Student: The target is basic phospholipase A2 PA-9C-like isoform X1 from Ptychodera flava: MAFRTVARHKVLGLLFGLCFLTTHCFAEEDNTELEDEVSEETVGAQNLLQFGGMILCTTRRNPLDYNNYGCYCGKGGSGRAVDGVDRCCETHDRCYSNAIKNHGCPSWYVYVASYNAVCTRCLPLWSYGFHHRRKCKHAVCQCDSEAAKCFARNTYNRSYKGYDKKKNC

The starting design is a 77-residue minibinder: QKSSKEYEKNLKEARKVVRKIIKKYKGNKEKINKEVIKYMLKTNNIPYGEEPPEEYGEDAVTPEDFQVILMEELMKQ

Co-folded model of the target and the binder:
């Protein structure tokens, strides 16, 4: 398989050891919006890290910015969402709950399911063959994809990072 | 989502283990991910192939916690 001409660079929060962009992963150069290559590698990578890769692919923002934000982003979730980003997280939480209830996901599995995607595009169910958790994998992918796209459509407000959920949610 | 002393102790231990895994397998993201999942399943008493409990104990380091810990520790590289 030919490496696509990889070109170049960037910071990437080399989150997860994902080979952003960087660069750098190919020794050749940057630049690009090398995103194309880095996105492809990032999305295809690792279970615990796949959602972060989607977020980086769509938002170009460090995925950890979406942890501990508002009332719903990160651990826990209650109260009224504070903005559009927080509503993305509320919806994502419910999407995972639906995958557990209706698509055969064990509750722990939604955080570690590996799935078939390129950036935010989830490959069809048949891409999993007859894997006994194929419906779960596909559902989790769809949850993550929709959340990542939702984040990209909404303004990030730094004042909601580190939000006091106990007091305000 | 209570923060207890035992939970904080367990988080510190989990972070320490994740850090060791990252150091041991340097840049091999696939192996790092697999080893962290193995530890996570073990500490939550989830045998391979069996269904987990519906609830995690109040002091448990959950799969979500491990996801955050792993992301944070990789960014320090």

What does the site look like?

Tutor: The target offers hydrophobic side chains on helices, including L48, L49, L64, W108, Y111 and V112, and polar loop residues such as N67, K75, S107 and R133. All structures and binding outcomes here are computed estimates, not measurements. The starting design has no reliable placement on the target, so its contacts are unknown.

Student: In the model, do the binder substitutions E50D, in a loop, and D65K, in helix 3, tighten or loosen the complex?

Tutor: They loosen the modelled complex, and the placement stays uncertain. One shortens an acidic side chain and the other reverses a charge, but their effects cannot be separated.

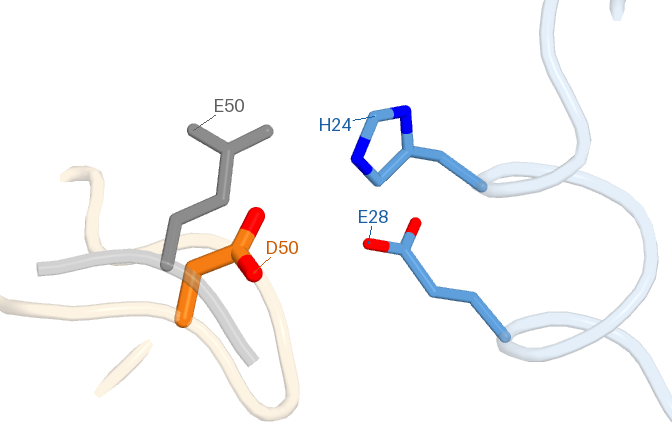
E50D is shown with target H24 and E28, with the old side chain gray, the new one orange and target residues blue. These views use one predicted model apiece and draw its polar contacts as dashes; the text goes by what most predictions agree on, which may be fewer bonds.

Student: Might the variant with M40Y in helix 2 and E72V in helix 3 be expected to bind more poorly than the start?

Tutor: Yes, poorer binding is expected. No dependable contacts explain it, though valine's branching near the backbone generally suits a helix less well than glutamate.

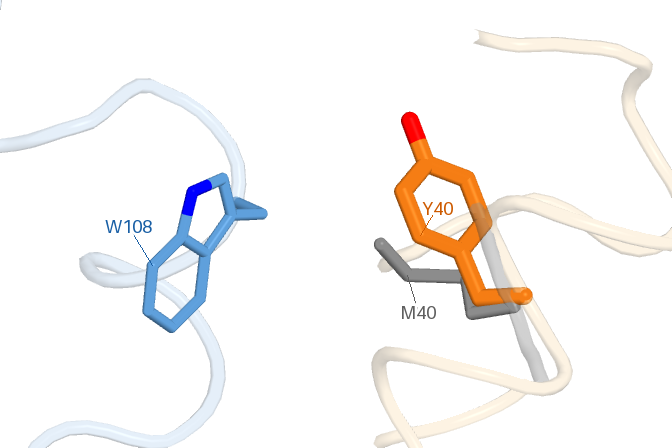
M40Y is shown with target W108.

Student: What verdict would you give N33V in helix 2 with M75A in helix 3?

Tutor: Unfavourable; predicted binding goes down. Valine gives up a hydrogen-bonding amide and alanine most of a hydrophobic side chain. Either loss might matter, but the binder's position is unresolved.

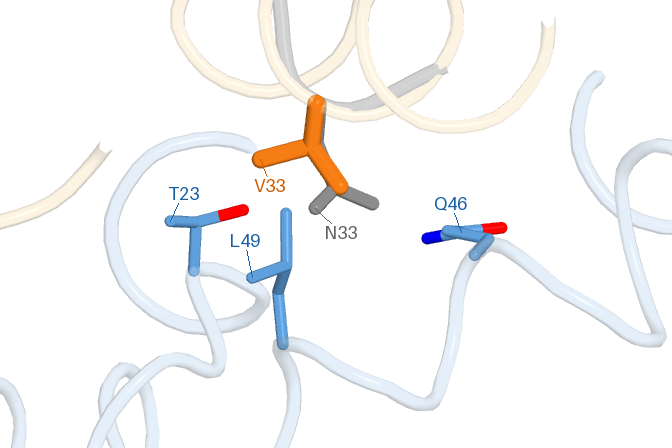
N33V is shown with target T23, Q46 and L49.

Student: Tell me whether V36L in helix 2 with E64R in helix 3 affects binding.

Tutor: It seems to: modelled binding weakens. Arginine replaces a negative charge with a positive one, which might suit a basic target poorly, though no trustworthy interface confirms that.

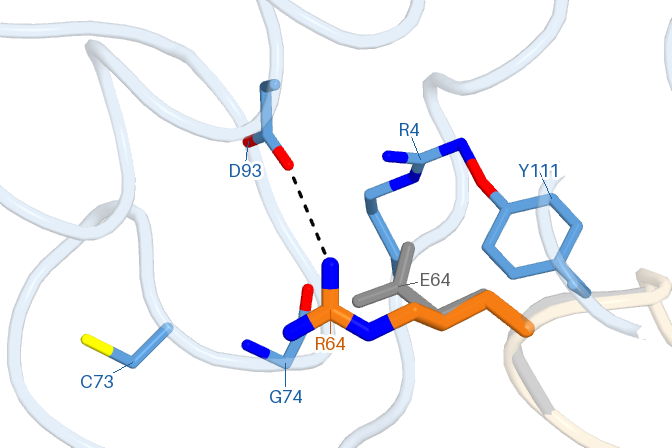
E64R is shown with target R4, G74, D93 and Y111.

Student: Is the variant with K29N in helix 2 and E72P in helix 3 worth synthesizing for tighter binding?

Tutor: No, it is predicted to bind worse than the start, and it remains unplaced. Proline lacks a backbone amide hydrogen, so it may disrupt helix 3.

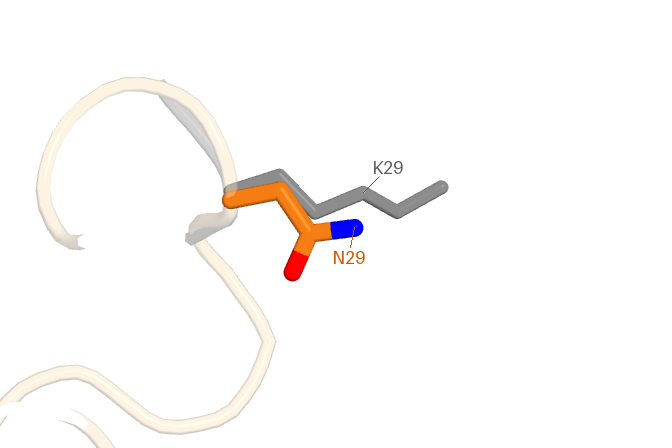
K29N is shown, with no target residue near enough to draw.

Student: Does P52V in the loop, with Q67W in helix 3, make this a weaker binder?

Tutor: Yes, a weaker one in the prediction. The loop loses a rigid residue and the helix trades an amide for a bulky ring, but there are no firm contacts to show which matters.

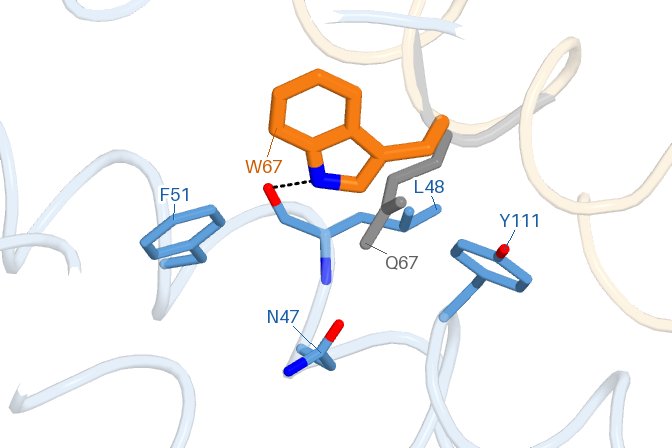
Q67W is shown with target N47, L48, F51 and Y111.

Student: Do K29P in helix 2 and E64F in helix 3 tighten or loosen the complex?

Tutor: Neither; predicted binding is about the same, and the binder still has no settled position. The substitutions could be harmless or could offset each other. The start remains the best design so far.

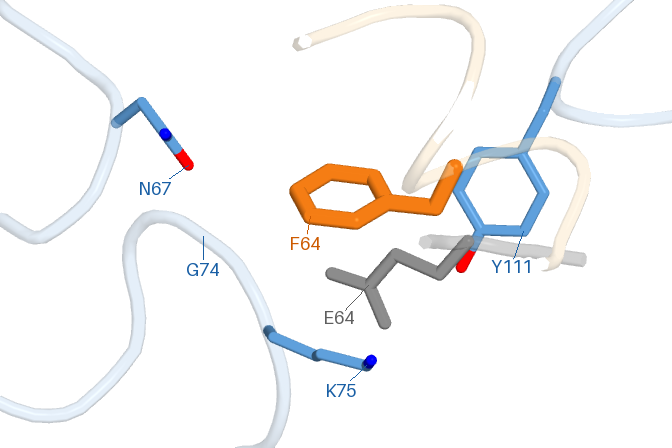
E64F is shown with target N67, G74, K75 and Y111.

Student: Might I37Y in helix 2 with E64W in helix 3 bind more poorly?

Tutor: Yes, poorer binding is expected. Large aromatic rings help only where there is room for them, and this uncertain complex cannot tell us whether they fit.

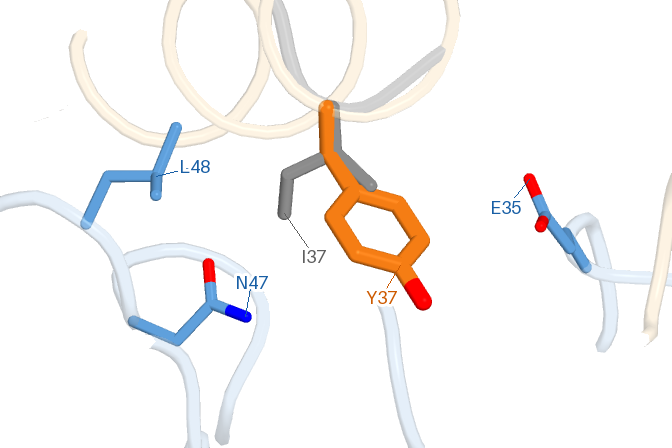
I37Y is shown with target E35, N47 and L48.

Student: What is your verdict on I37W with E72K, in those same helices?

Tutor: Unfavourable; computed binding goes down, with no clear interface to explain it. Variants with valine, proline and lysine at binder position 72 all fare worse, hinting that glutamate is useful, although each carries another substitution.

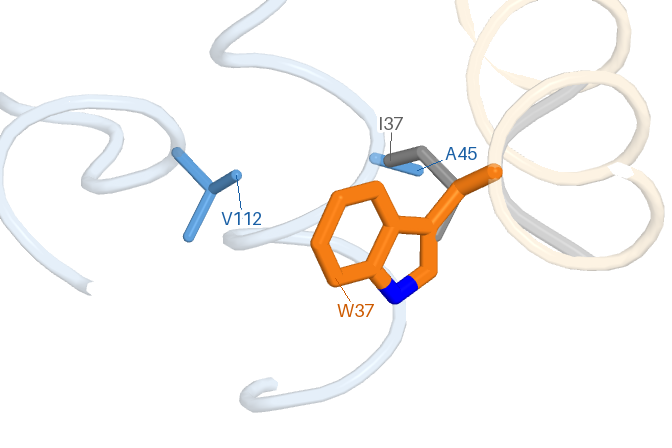
I37W is shown with target A45 and V112.

Student: Tell me whether P52F in the loop with Q67A in helix 3 affects binding.

Tutor: It seems to: predicted binding weakens, and the contacts stay unknown. Both variants replacing binder P52 and Q67 do worse, so the loop's stiffness, the glutamine's amide or both may be valuable.

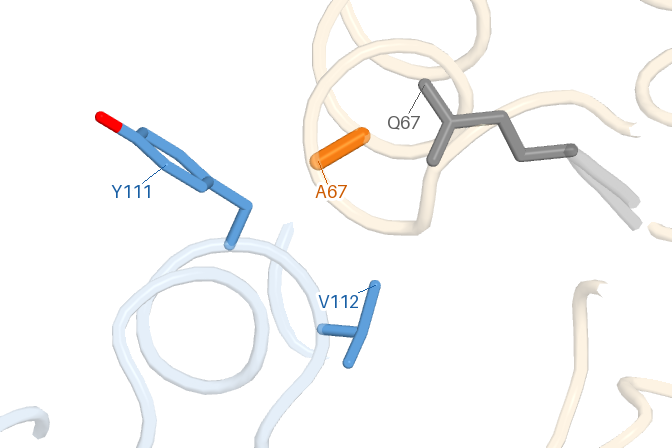
Q67A is shown with target Y111 and V112.

Student: Is I37L in helix 2 with E51D in the loop worth synthesizing?

Tutor: No, it is expected to bind worse than the start. Even conservative substitutions alter shape and reach, though without a credible placement the cause stays open.

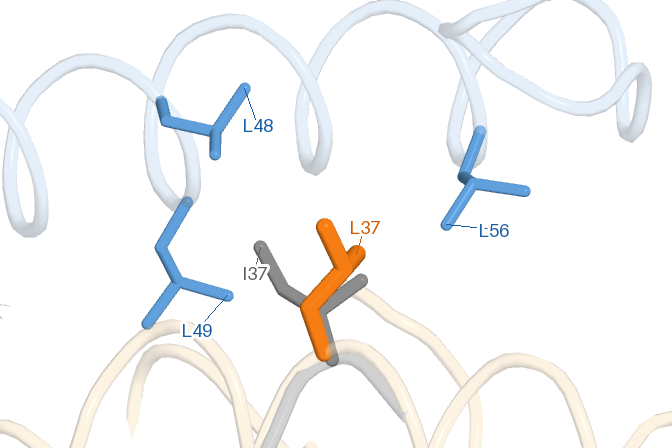
I37L is shown with target L48, L49 and L56.

Student: I wonder whether S3E, near the binder's N terminus, and P53S, in the loop between helices 2 and 3, make it a weaker binder.

Tutor: Not weaker; far stronger, the model predicts, and the binder now takes a defined position. Its E3 only grazes target K166, and S53 makes no lasting contact, so their contacts hardly explain the gain. Removing proline might let the loop settle differently, but neither substitution is tested alone. Both carry forward in the best design so far.

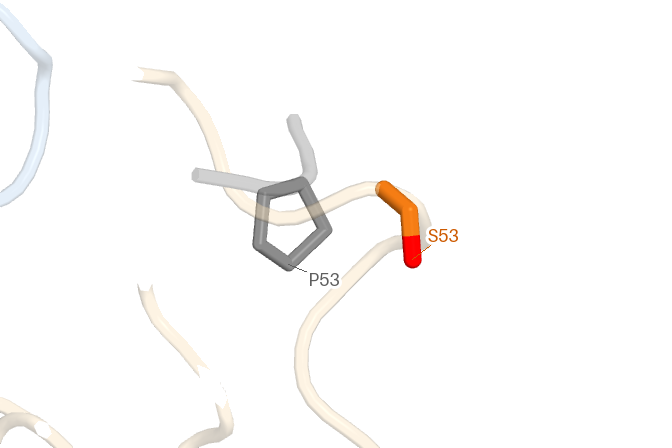
P53S is shown, with no target residue near enough to draw.

Student: On that design, do the loop substitutions I46F and E51M tighten or loosen the complex?

Tutor: Beforehand, binder I46 rests against target W108, while E51 lies against target P106 and S107 and hydrogen-bonds to the backbone and side chain of S107. The substitutions greatly loosen the modelled complex, and the defined placement is lost. Methionine cannot reproduce glutamate's hydrogen bonds, and phenylalanine may crowd W108; either could be responsible. Neither is kept.

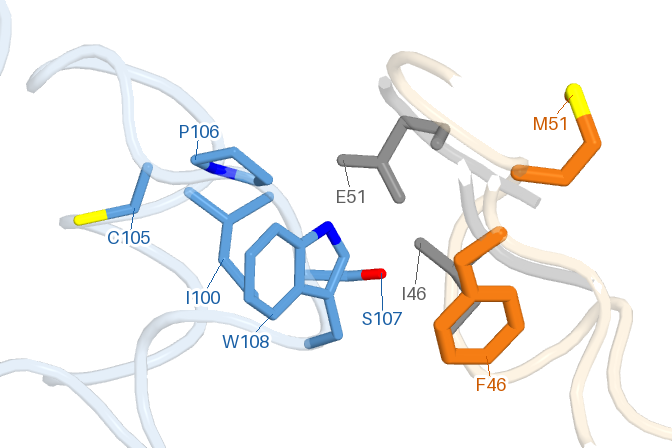
E51M and I46F are shown with target P106, S107 and W108.

Student: Might E6K in helix 1 with K29P in helix 2 be expected to bind more poorly?

Tutor: Binder E6 has no persistent target contact, and K29 just brushes target A45. Yes, far poorer binding is expected than for the best design so far, and the variant has no reliable position. Those sparse contacts don't explain it. Reversing the charge at position 6 might disturb the binder's own electrostatics. The variant is set aside.

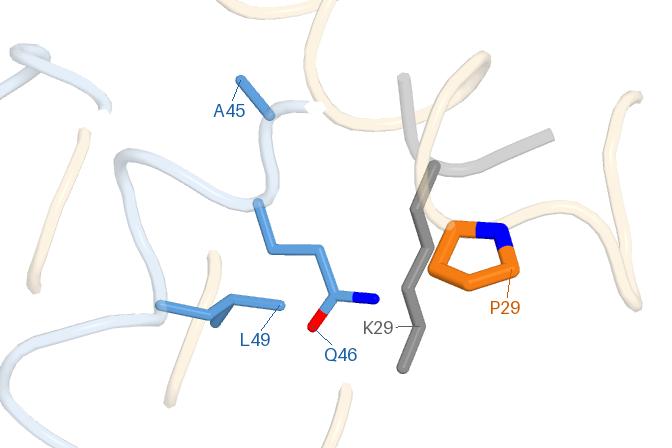
K29P is shown with target A45, Q46 and L49.

Student: What verdict would you give K29P with L41K, both in helix 2?

Tutor: Going in, binder K29 skims target A45 and L41 leans on target W108. The verdict is favourable; predicted binding goes up greatly, and both substitutions are kept. P29 now sits against A45, and K41 still meets W108, plausibly through its hydrocarbon stem.

The binder also shifts. Its V36 and I37 leave target L48, and I37 gains contact with W108. Binder N33 moves its hydrogen bond from the backbone of target L48 to that of V112, and binder Q67 comes against target Y111.

Proline is often tolerated at the start of a helix, where position 29 lies. Yet K29P also appears in a neutral variant and a far worse one, so the gain may depend on L41K or on the combination.

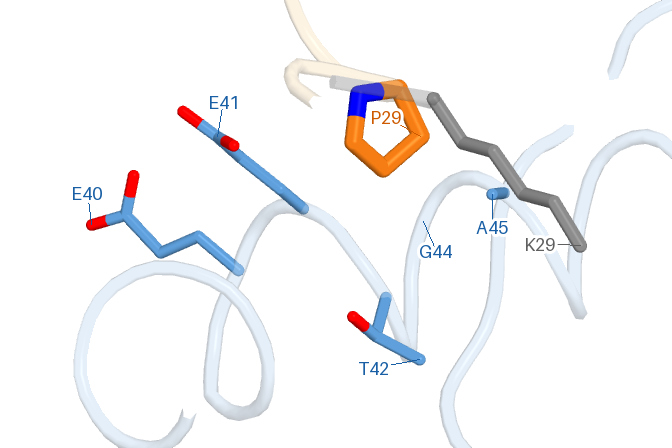
K29P is shown with target E41, T42, G44 and A45.

Student: Which design is best overall?

Tutor: The one carrying S3E, K29P, L41K and P53S: QKESKEYEKNLKEARKVVRKIIKKYKGNPEKINKEVIKYMKKTNNIPYGEEPSEEYGEDAVTPEDFQVILMEELMKQ

It is predicted to bind far better than the start, with a confidently modelled interface.

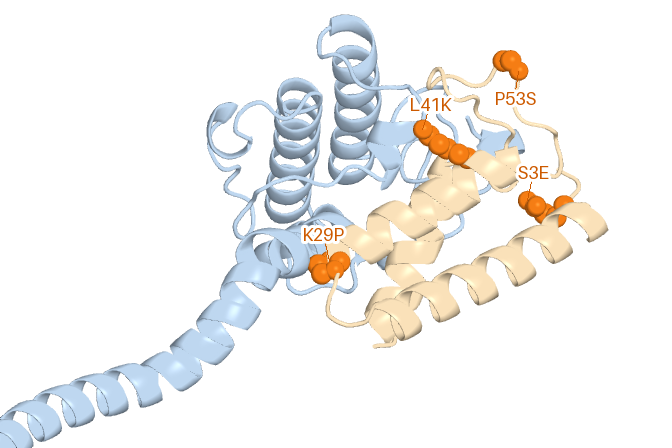
The whole final complex is shown with the target pale blue, the binder pale orange and side chains differing from the start as orange spheres.

Student: So what does this target want from a binder?

Tutor: The predictions favour hydrocarbon surface around target W108, supplied by binder I37, M40, K41, I46 and P63. A further nonpolar stretch puts binder P29 on target A45, I32 and L74 on target L48, and M71 and M75 on target P63.

Polar side chains complete the fit. Acidic binder E50 and D65 form salt bridges with target R133 and K75 respectively, and binder Y7 hydrogen-bonds to K75 too. Binder E51 hydrogen-bonds to target S107, while the amides of binder N33 and Q67 reach the target's V112 backbone and Y96.

The predictions also favour keeping binder E3 and S53 together, despite their minimal contact. They argue against removing those acids and amides, enlarging I37 or I46, putting proline inside helix 3, or placing positive charge at binder positions 6, 64, 65 or 72. Each caution is tentative, because it rests on substitutions made in pairs.